# Reading side-chain swaps in a minibinder against a DUF4265 protein

The target is a DUF4265 domain-containing protein from Mycolicibacterium.

Target sequence: MPDNRIFILEPHPSTRPEGARYLQFKLGIDADGWPPADWESVWAQPDEAFLTYRVLSIPVFVFDIAVGDLVQGKLGPDDDLQFDHKISSGGHSTIRVYMHHELPDSTIAEVRAGVTESGCTYQLTSWDAILAVDIPTENAYERLYSDVLIPQADAGHLTVEKACWTFD

Starting binder sequence: SILERVDKALEKIFGKNKELVKEFKEFASSLSENQKIEFFIDLHFIRKAGFSIKKAAKIVKVFKEKVEKGEISDEN

Predicted starting complex, target first:
Amino acid sequence: MPDNRIFILEPHPSTRPEGARYLQFKLGIDADGWPPADWESVWAQPDEAFLTYRVLSIPVFVFDIAVGDLVQGKLGPDDDLQFDHKISSGGHSTIRVYMHHELPDSTIAEVRAGVTESGCTYQLTSWDAILAVDIPTENAYERLYSDVLIPQADAGHLTVEKACWTFD
Amino acid sequence: SILERVDKALEKIFGKNKELVKEFKEFASSLSENQKIEFFIDLHFIRKAGFSIKKAAKIVKVFKEKVEKGEISDEN
Repeated sequence: MPDNRIFILEPHPSTRPEGARYLQFKLGIDADGWPPADWESVWAQPDEAFLTYRVLSIPVFVFDIAVGDLVQGKLGPDDDLQFDHKISSGGHSTIRVYMHHELPDSTIAEVRAGVTESGCTYQLTSWDAILAVDIPTENAYERLYSDVLIPQADAGHLTVEKACWTFD
Repeated sequence: SILERVDKALEKIFGKNKELVKEFKEFASSLSENQKIEFFIDLHFIRKAGFSIKKAAKIVKVFKEKVEKGEISDEN
């Protein structure tokens, strides 16, 4: 049977934080066909108010959302939880770091280690080329920027996308 | 389809070199769905970075070599 099916990117069920559920975002696909998914799910924790959730995992393709954001959900078909709108920022930022496959594995490992050493976190995906990064504070970004992003970008090793930017 | 998106990206990057476009499209058609997505991600960021055709071709050739060595997951 041909699969005309909507492609959904989501974290593996085994990674579910206690009490969390999938929160689904409809992705807008541009004229170039980016991103290569129709929907993306993140883990989200129910908050106090009705159908409100705190984002727990790092979006890979979604824009304007970061870990810690408070969002309003809505129920879709079969009680699927879908994003409606952002209520407030949690103060984190989200970037994506692209590292093309021509790079040595040691360079890729160096970038990943630098993310962690700067105080940021990242989430592995099924695709090695894209690294989704959570940035909890401006100071963490300043360290990441000076220690990793500038020297590696100057060397032509990576490109950065600011998906959600909360600092100044 | 993902293959159509890959083909369009290849034409935008390499369209002045018909031989490379043909080679890379044939290669793309042989990939699993997961591998096509990974290739598309590479191609998307090649375009965003504005790399020269020479650098872009090197990146694609390395990706092709990694697929041939079984280093790019073909899991659905």

All structures and outcomes here are computed, and none comes from an experiment.

## K55→E + F63→I + K66→R

Should these binder swaps be avoided? Yes, predicted binding drops, so the starting design remains the incumbent. In helix 4, I63 still rests against target H101, and R66 adds a salt bridge to target D105. However, E55 loses a faint contact, and the binder's K58 no longer pairs with target E102. Extra negative charge near that glutamate may be unwelcome.

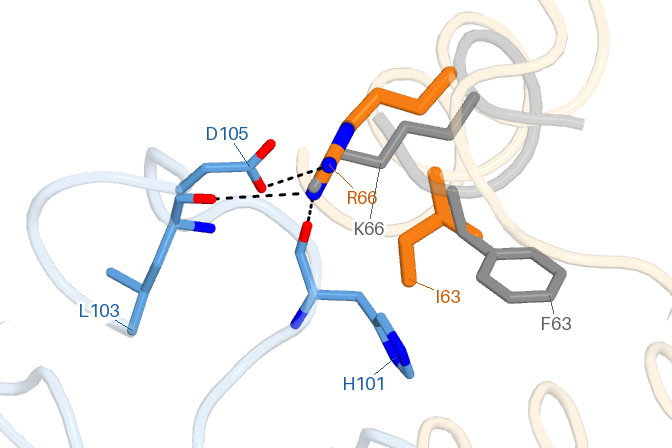
K66→R and F63→I beside target H101, L103 and D105, with old side chains gray, new ones orange and target residues blue. In every panel, a dashed line is a polar contact in that particular model; the text follows the consensus of the predictions, so the two can differ.

## K12→F + E38→K + D42→Y

Does this variant outperform the incumbent? No, it is predicted to bind far more weakly. In helix 1, F12 cannot keep lysine's salt bridge to target D32. In helix 3, both replaced acids had hydrogen-bonded to target H101, and neither K38 nor Y42 does. The binder shifts position, plausibly because several polar anchors vanish together.

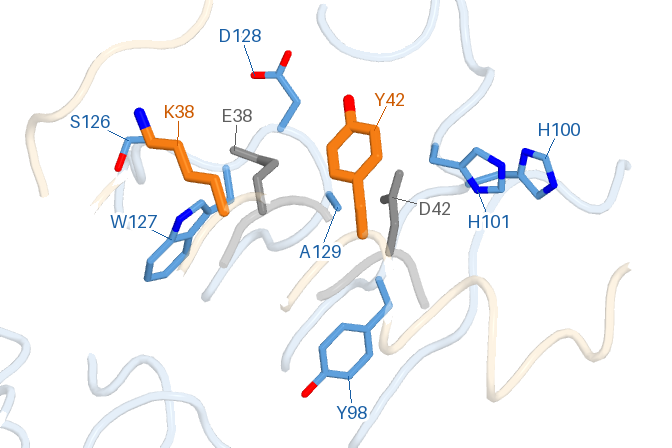
E38→K and D42→Y near target H101 and W127.

## D42→E + V62→I

What happens to binding here? It likely stays put, and the incumbent stands. The longer E42 keeps a hydrogen bond to target H101 and also reaches that residue's backbone and target H100. I62 lies against target E102 as valine did, but the binder's K58 loses its salt bridge there. Gains and losses may cancel.

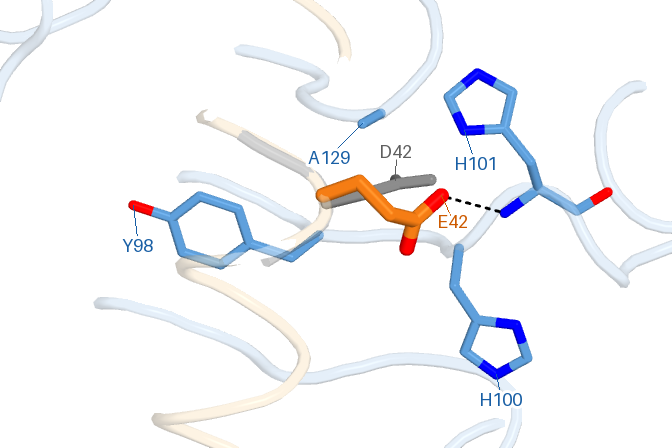
D42→E beside target Y98, H100 and H101.

## K58→I + I59→T

Is binding diminished in this variant? Yes, according to the prediction. Isoleucine cannot replace the salt bridge from K58 to target E102, and the smaller T59 only grazes E102, where I59 covered both it and target H100. Helix 4 seems to need charge, nonpolar bulk or both against this loop.

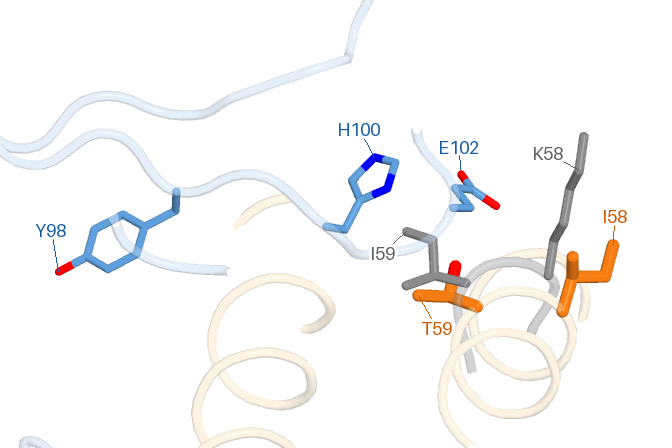
K58→I and I59→T near target H100 and E102.

## H44→A + F51→S + I72→L

What would these swaps do to target engagement? Probably weaken it greatly, as the variant finds no reliable placement. In the incumbent, H44 leans on target W34, the loop residue F51 covers target H100, and I72 just brushes target H101. Removing two rings is a plausible cause, though no new contacts can be read.

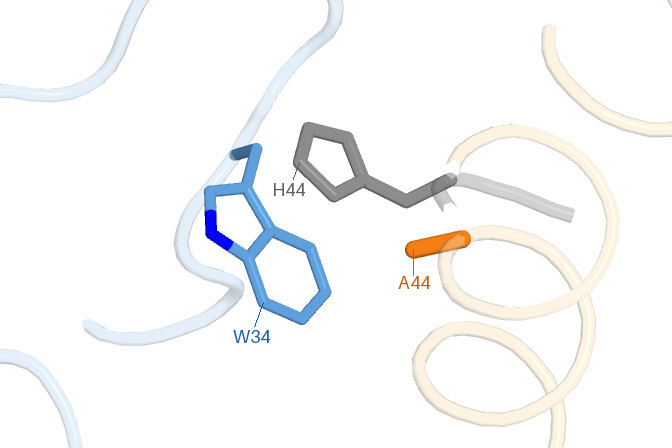
H44→A beside target W34.

## E38→S + D42→E

Gain, loss or no change? A predicted gain, and this pair makes the new incumbent. S38 gives up glutamate's hydrogen bonds and only skims target W127. Meanwhile E42 hydrogen-bonds to target Y98, H100 and H101, and the binder's I41 now meets target Y98. E42 brought no gain alongside I62, so it may work best with a small, uncharged neighbor one turn away.

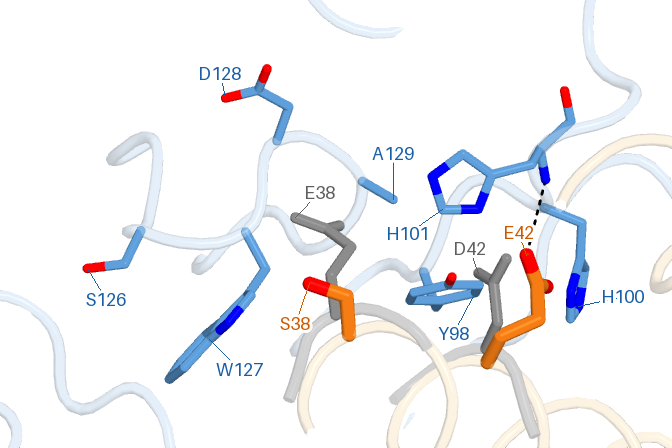
E38→S and D42→E among target Y98, H100, H101 and W127.

## R5→F + I46→M + S52→T

Should this trio be avoided? No, it boosts predicted binding, and all three swaps join the incumbent. F5 trades arginine's hydrogen bond to the backbone of target G33 for packing over target D32 and G33. Glycine leaves backbone exposed, which may suit a flat ring. M46 remains at the fringe of target H100 and T52 makes no lasting contact, so F5 is the tempting explanation, though it is not isolated.

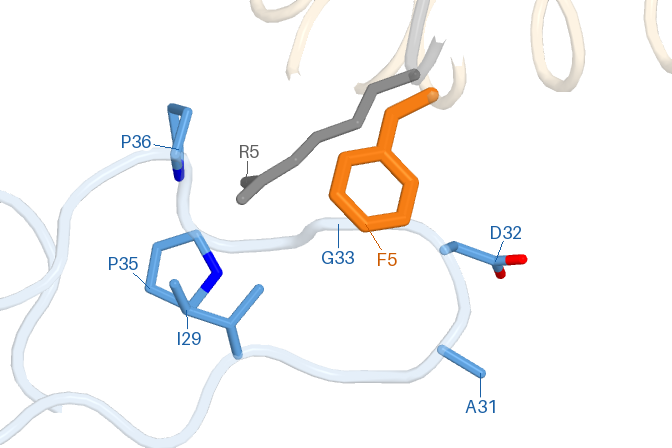
R5→F beside target D32 and G33.

## E42→S + F51→M

Does this variant beat the incumbent? No, it underperforms in the prediction. S42 hardly reaches target H101 and loses the hydrogen bonds to target Y98 and H100. M51 keeps contact with target H100 but not G156. Serine's short reach is a likely cost, although losing the ring may contribute.

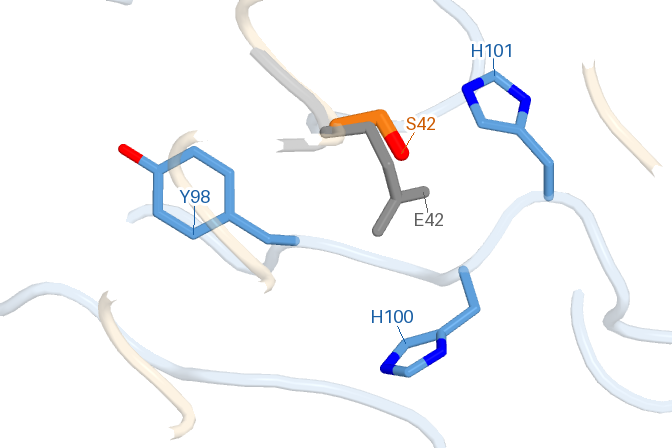
E42→S near target Y98, H100 and H101.

## F45→H + V62→K

What happens to binding with this pair? It likely falls steeply. H45 still touches target W34 and Y98, but no longer the strand residues T159 and E161. The binder's I41 and E42 also let go of target Y98. K62 keeps valine's partners, target H101 and E102, so the visible damage centers on position 45.

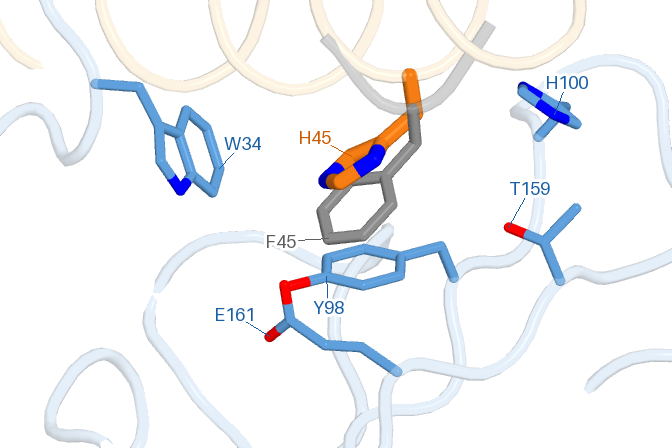
F45→H among target W34, Y98, T159 and E161.

## I41→Y + H44→R + I59→R

Is binding diminished by these swaps? Yes, severely in the prediction, which yields no dependable arrangement of the complex. In the incumbent, I41 nestles among target W34, P36, Y98, W127 and I130, while H44 touches target W34 and I59 touches target H100 and E102. Larger, more polar side chains may fit these spots poorly, but the blame cannot be divided.

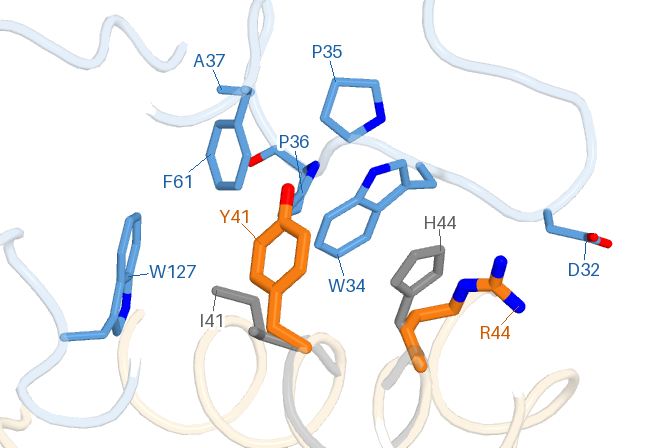
I41→Y and H44→R, laid onto the incumbent's pose, near target W34, P36 and W127.

## F5→R + K55→E

How would target engagement respond? It would probably be much weaker. R5 regains backbone hydrogen bonds to target G33 and P35. E55, however, forfeits lysine's salt bridge to target E102 and its hydrogen bond to the backbone of target G156. The binder shifts, and its I41 and E42 leave target Y98. Charge repulsion would fit both rounds with E55, though neither isolates it.

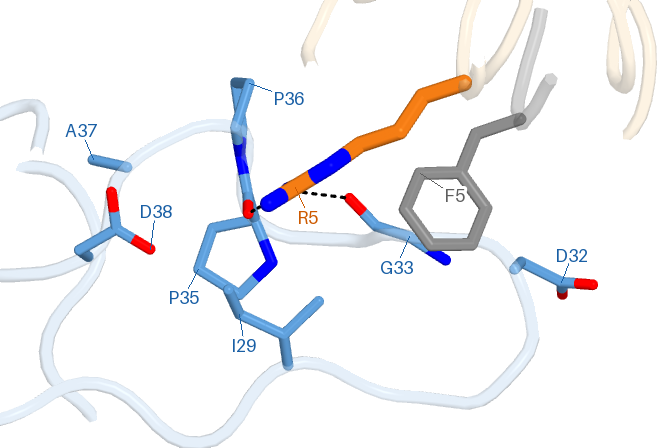
F5→R near target G33 and P35.

## K12→L

Gain, loss or no change from this swap? A large predicted loss. Leucine cannot form K12's salt bridge to target D32 and finds no other stable partner. Farther away, the binder's F51 and K55 lose target G156. Since the swap comes alone, it suggests that this charge pair helps seat the whole binder.

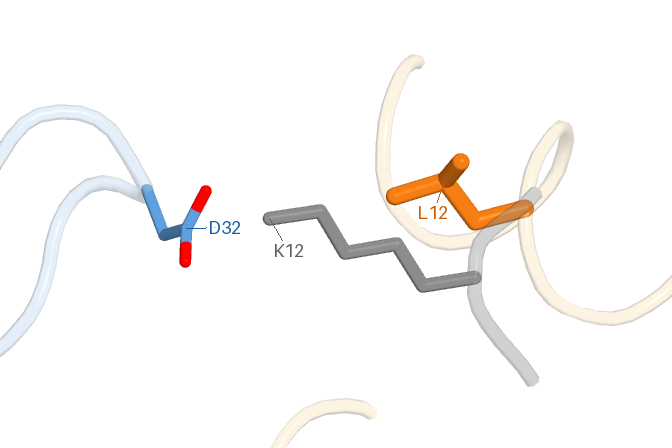
K12→L beside target D32.

## N34→F

Should this swap be avoided? No, predicted binding improves, and F34 enters the incumbent. At the start of helix 3, asparagine only grazed target W127, whereas phenylalanine packs against it. An aromatic ring is a natural partner for tryptophan's broad face. The binder's K8 also gains a salt bridge to target D32, so part of the benefit may be indirect.

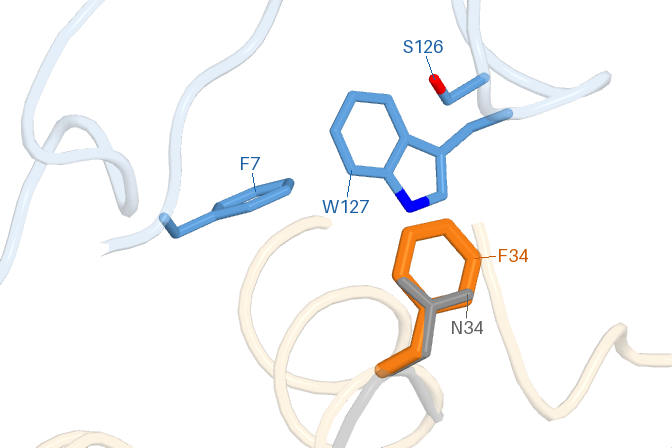
N34→F near target F7, S126 and W127.

## I41→W + F45→A

Does this variant bind better than the incumbent? No, it is expected to do far worse. W41 reaches target V60 and F61 but leaves P36. A45 retains only target Y98, abandoning W34, T159 and E161, and the binder's E42 loses target Y98. Bulk added at 41 apparently cannot stand in for the ring at 45, and may itself crowd the site.

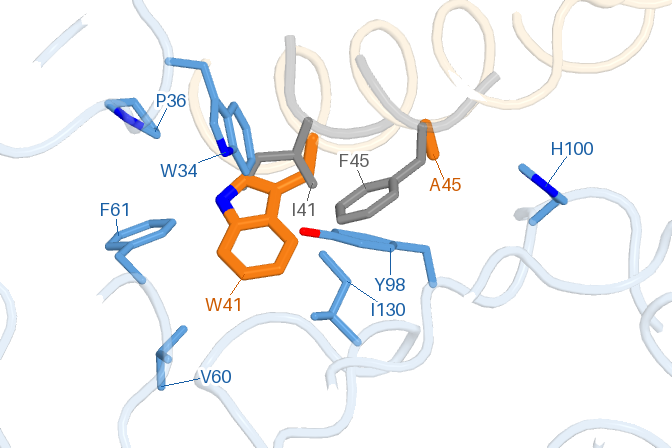
I41→W and F45→A among target W34, P36, F61 and Y98.

## F5→R + E42→Y + K58→E

Where does binding go with these swaps? Likely far down. Y42 rests on target H101 without glutamate's hydrogen bonds, and E58 replaces a salt bridge to target E102 with a like charge. R5 bonds to the target backbone and pairs with target D38, yet the binder shifts, and those additions do not rescue it.

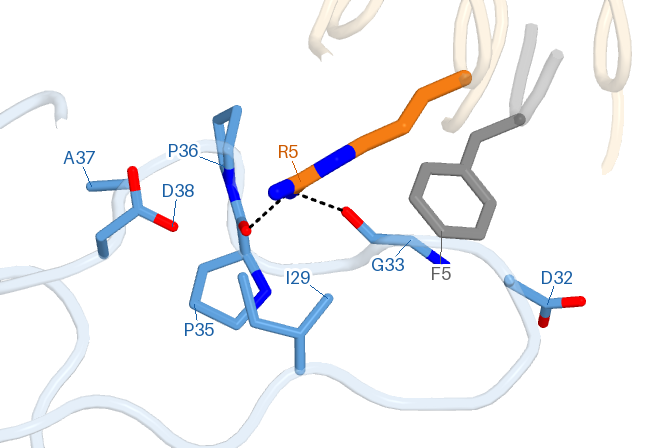
F5→R near target G33, P35 and D38.

## F40→N

Is binding diminished by this swap? Yes, the prediction is weaker. In helix 3, F40 covers target G33, W34 and P36, which asparagine only brushes. This largely nonpolar loop surface seems to prefer a broad ring to a small amide.

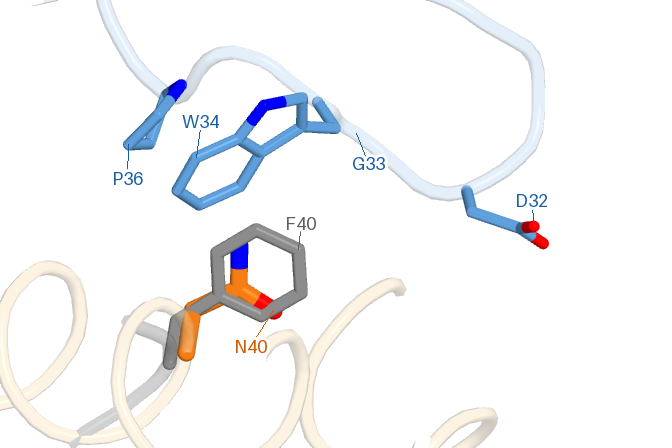
F40→N beside target G33, W34 and P36.

## F45→H

What does this swap alone mean for engagement? Probably a sharp weakening. Histidine again keeps target W34 and Y98 but loses T159 and E161, and the binder's I41 slips off target Y98. This swap could therefore account for the earlier loss alongside K62. Being aromatic seems insufficient here, with phenylalanine's size and nonpolar character likely mattering too.

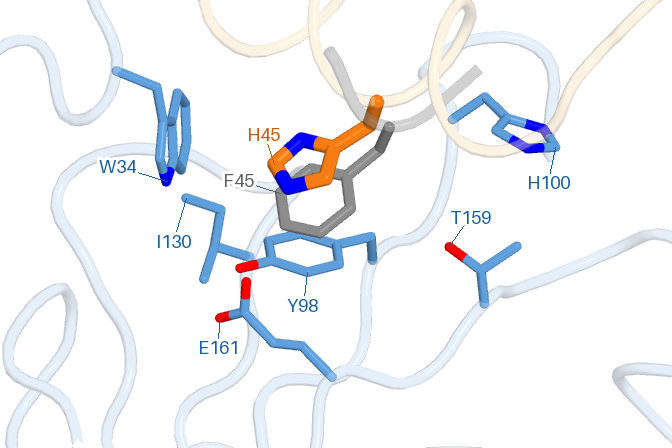
F45→H near target W34, Y98, T159 and E161.

## S29→K + E42→D

Gain, loss or no change from this pair? A large loss is predicted. Position 29, in helix 2, has no regular target contact before or after. D42 keeps the charge but is one carbon shorter, bonding to target H101 while losing Y98 and H100. Reach is the likelier explanation, although an indirect effect of K29 remains possible.

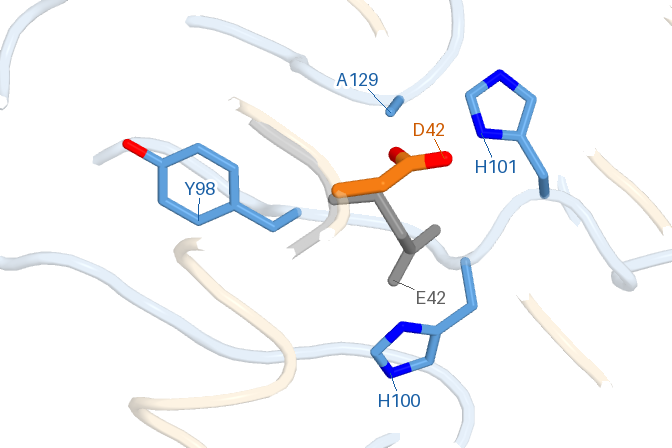
E42→D beside target Y98, H100 and H101.

## What the target wants

The best design overall carries R5→F + N34→F + E38→S + D42→E + I46→M + S52→T. It is predicted to bind far better than the starting design, with a confidently modelled interface.

Final binder sequence: SILEFVDKALEKIFGKNKELVKEFKEFASSLSEFQKISFFIELHFMRKAGFTIKKAAKIVKVFKEKVEKGEISDEN

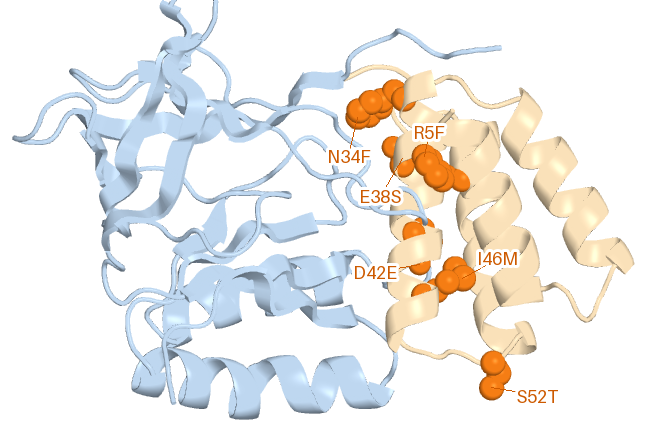
The whole final complex, with the target pale blue, the binder pale orange and side chains that differ from the start as orange spheres.

The predictions favor a nonpolar face on binder helix 3, with F34 against target W127, F40 over target G33, W34 and P36, and F45 spanning target W34, Y98, T159 and E161. Each of these rings is supported by a swap made alone. Between them, the binder's I41 fills a nonpolar site, and both variants that enlarge it fare badly, though each carries other swaps.

Among polar contacts, the predictions favor the binder's K12 paired with target D32, also tested alone. Evidence from combined swaps supports a long acid at binder position 42, reaching target Y98, H100 and H101, with a small serine at 38. It also supports lysines at binder positions 55 and 58 facing target E102, and more tentatively the binder's F5, H44, F51 and I59.

The predictions argue against small or polar replacements for the binder's phenylalanines, a short side chain or tyrosine at 42, removing the charge at 12, and placing acids opposite target E102.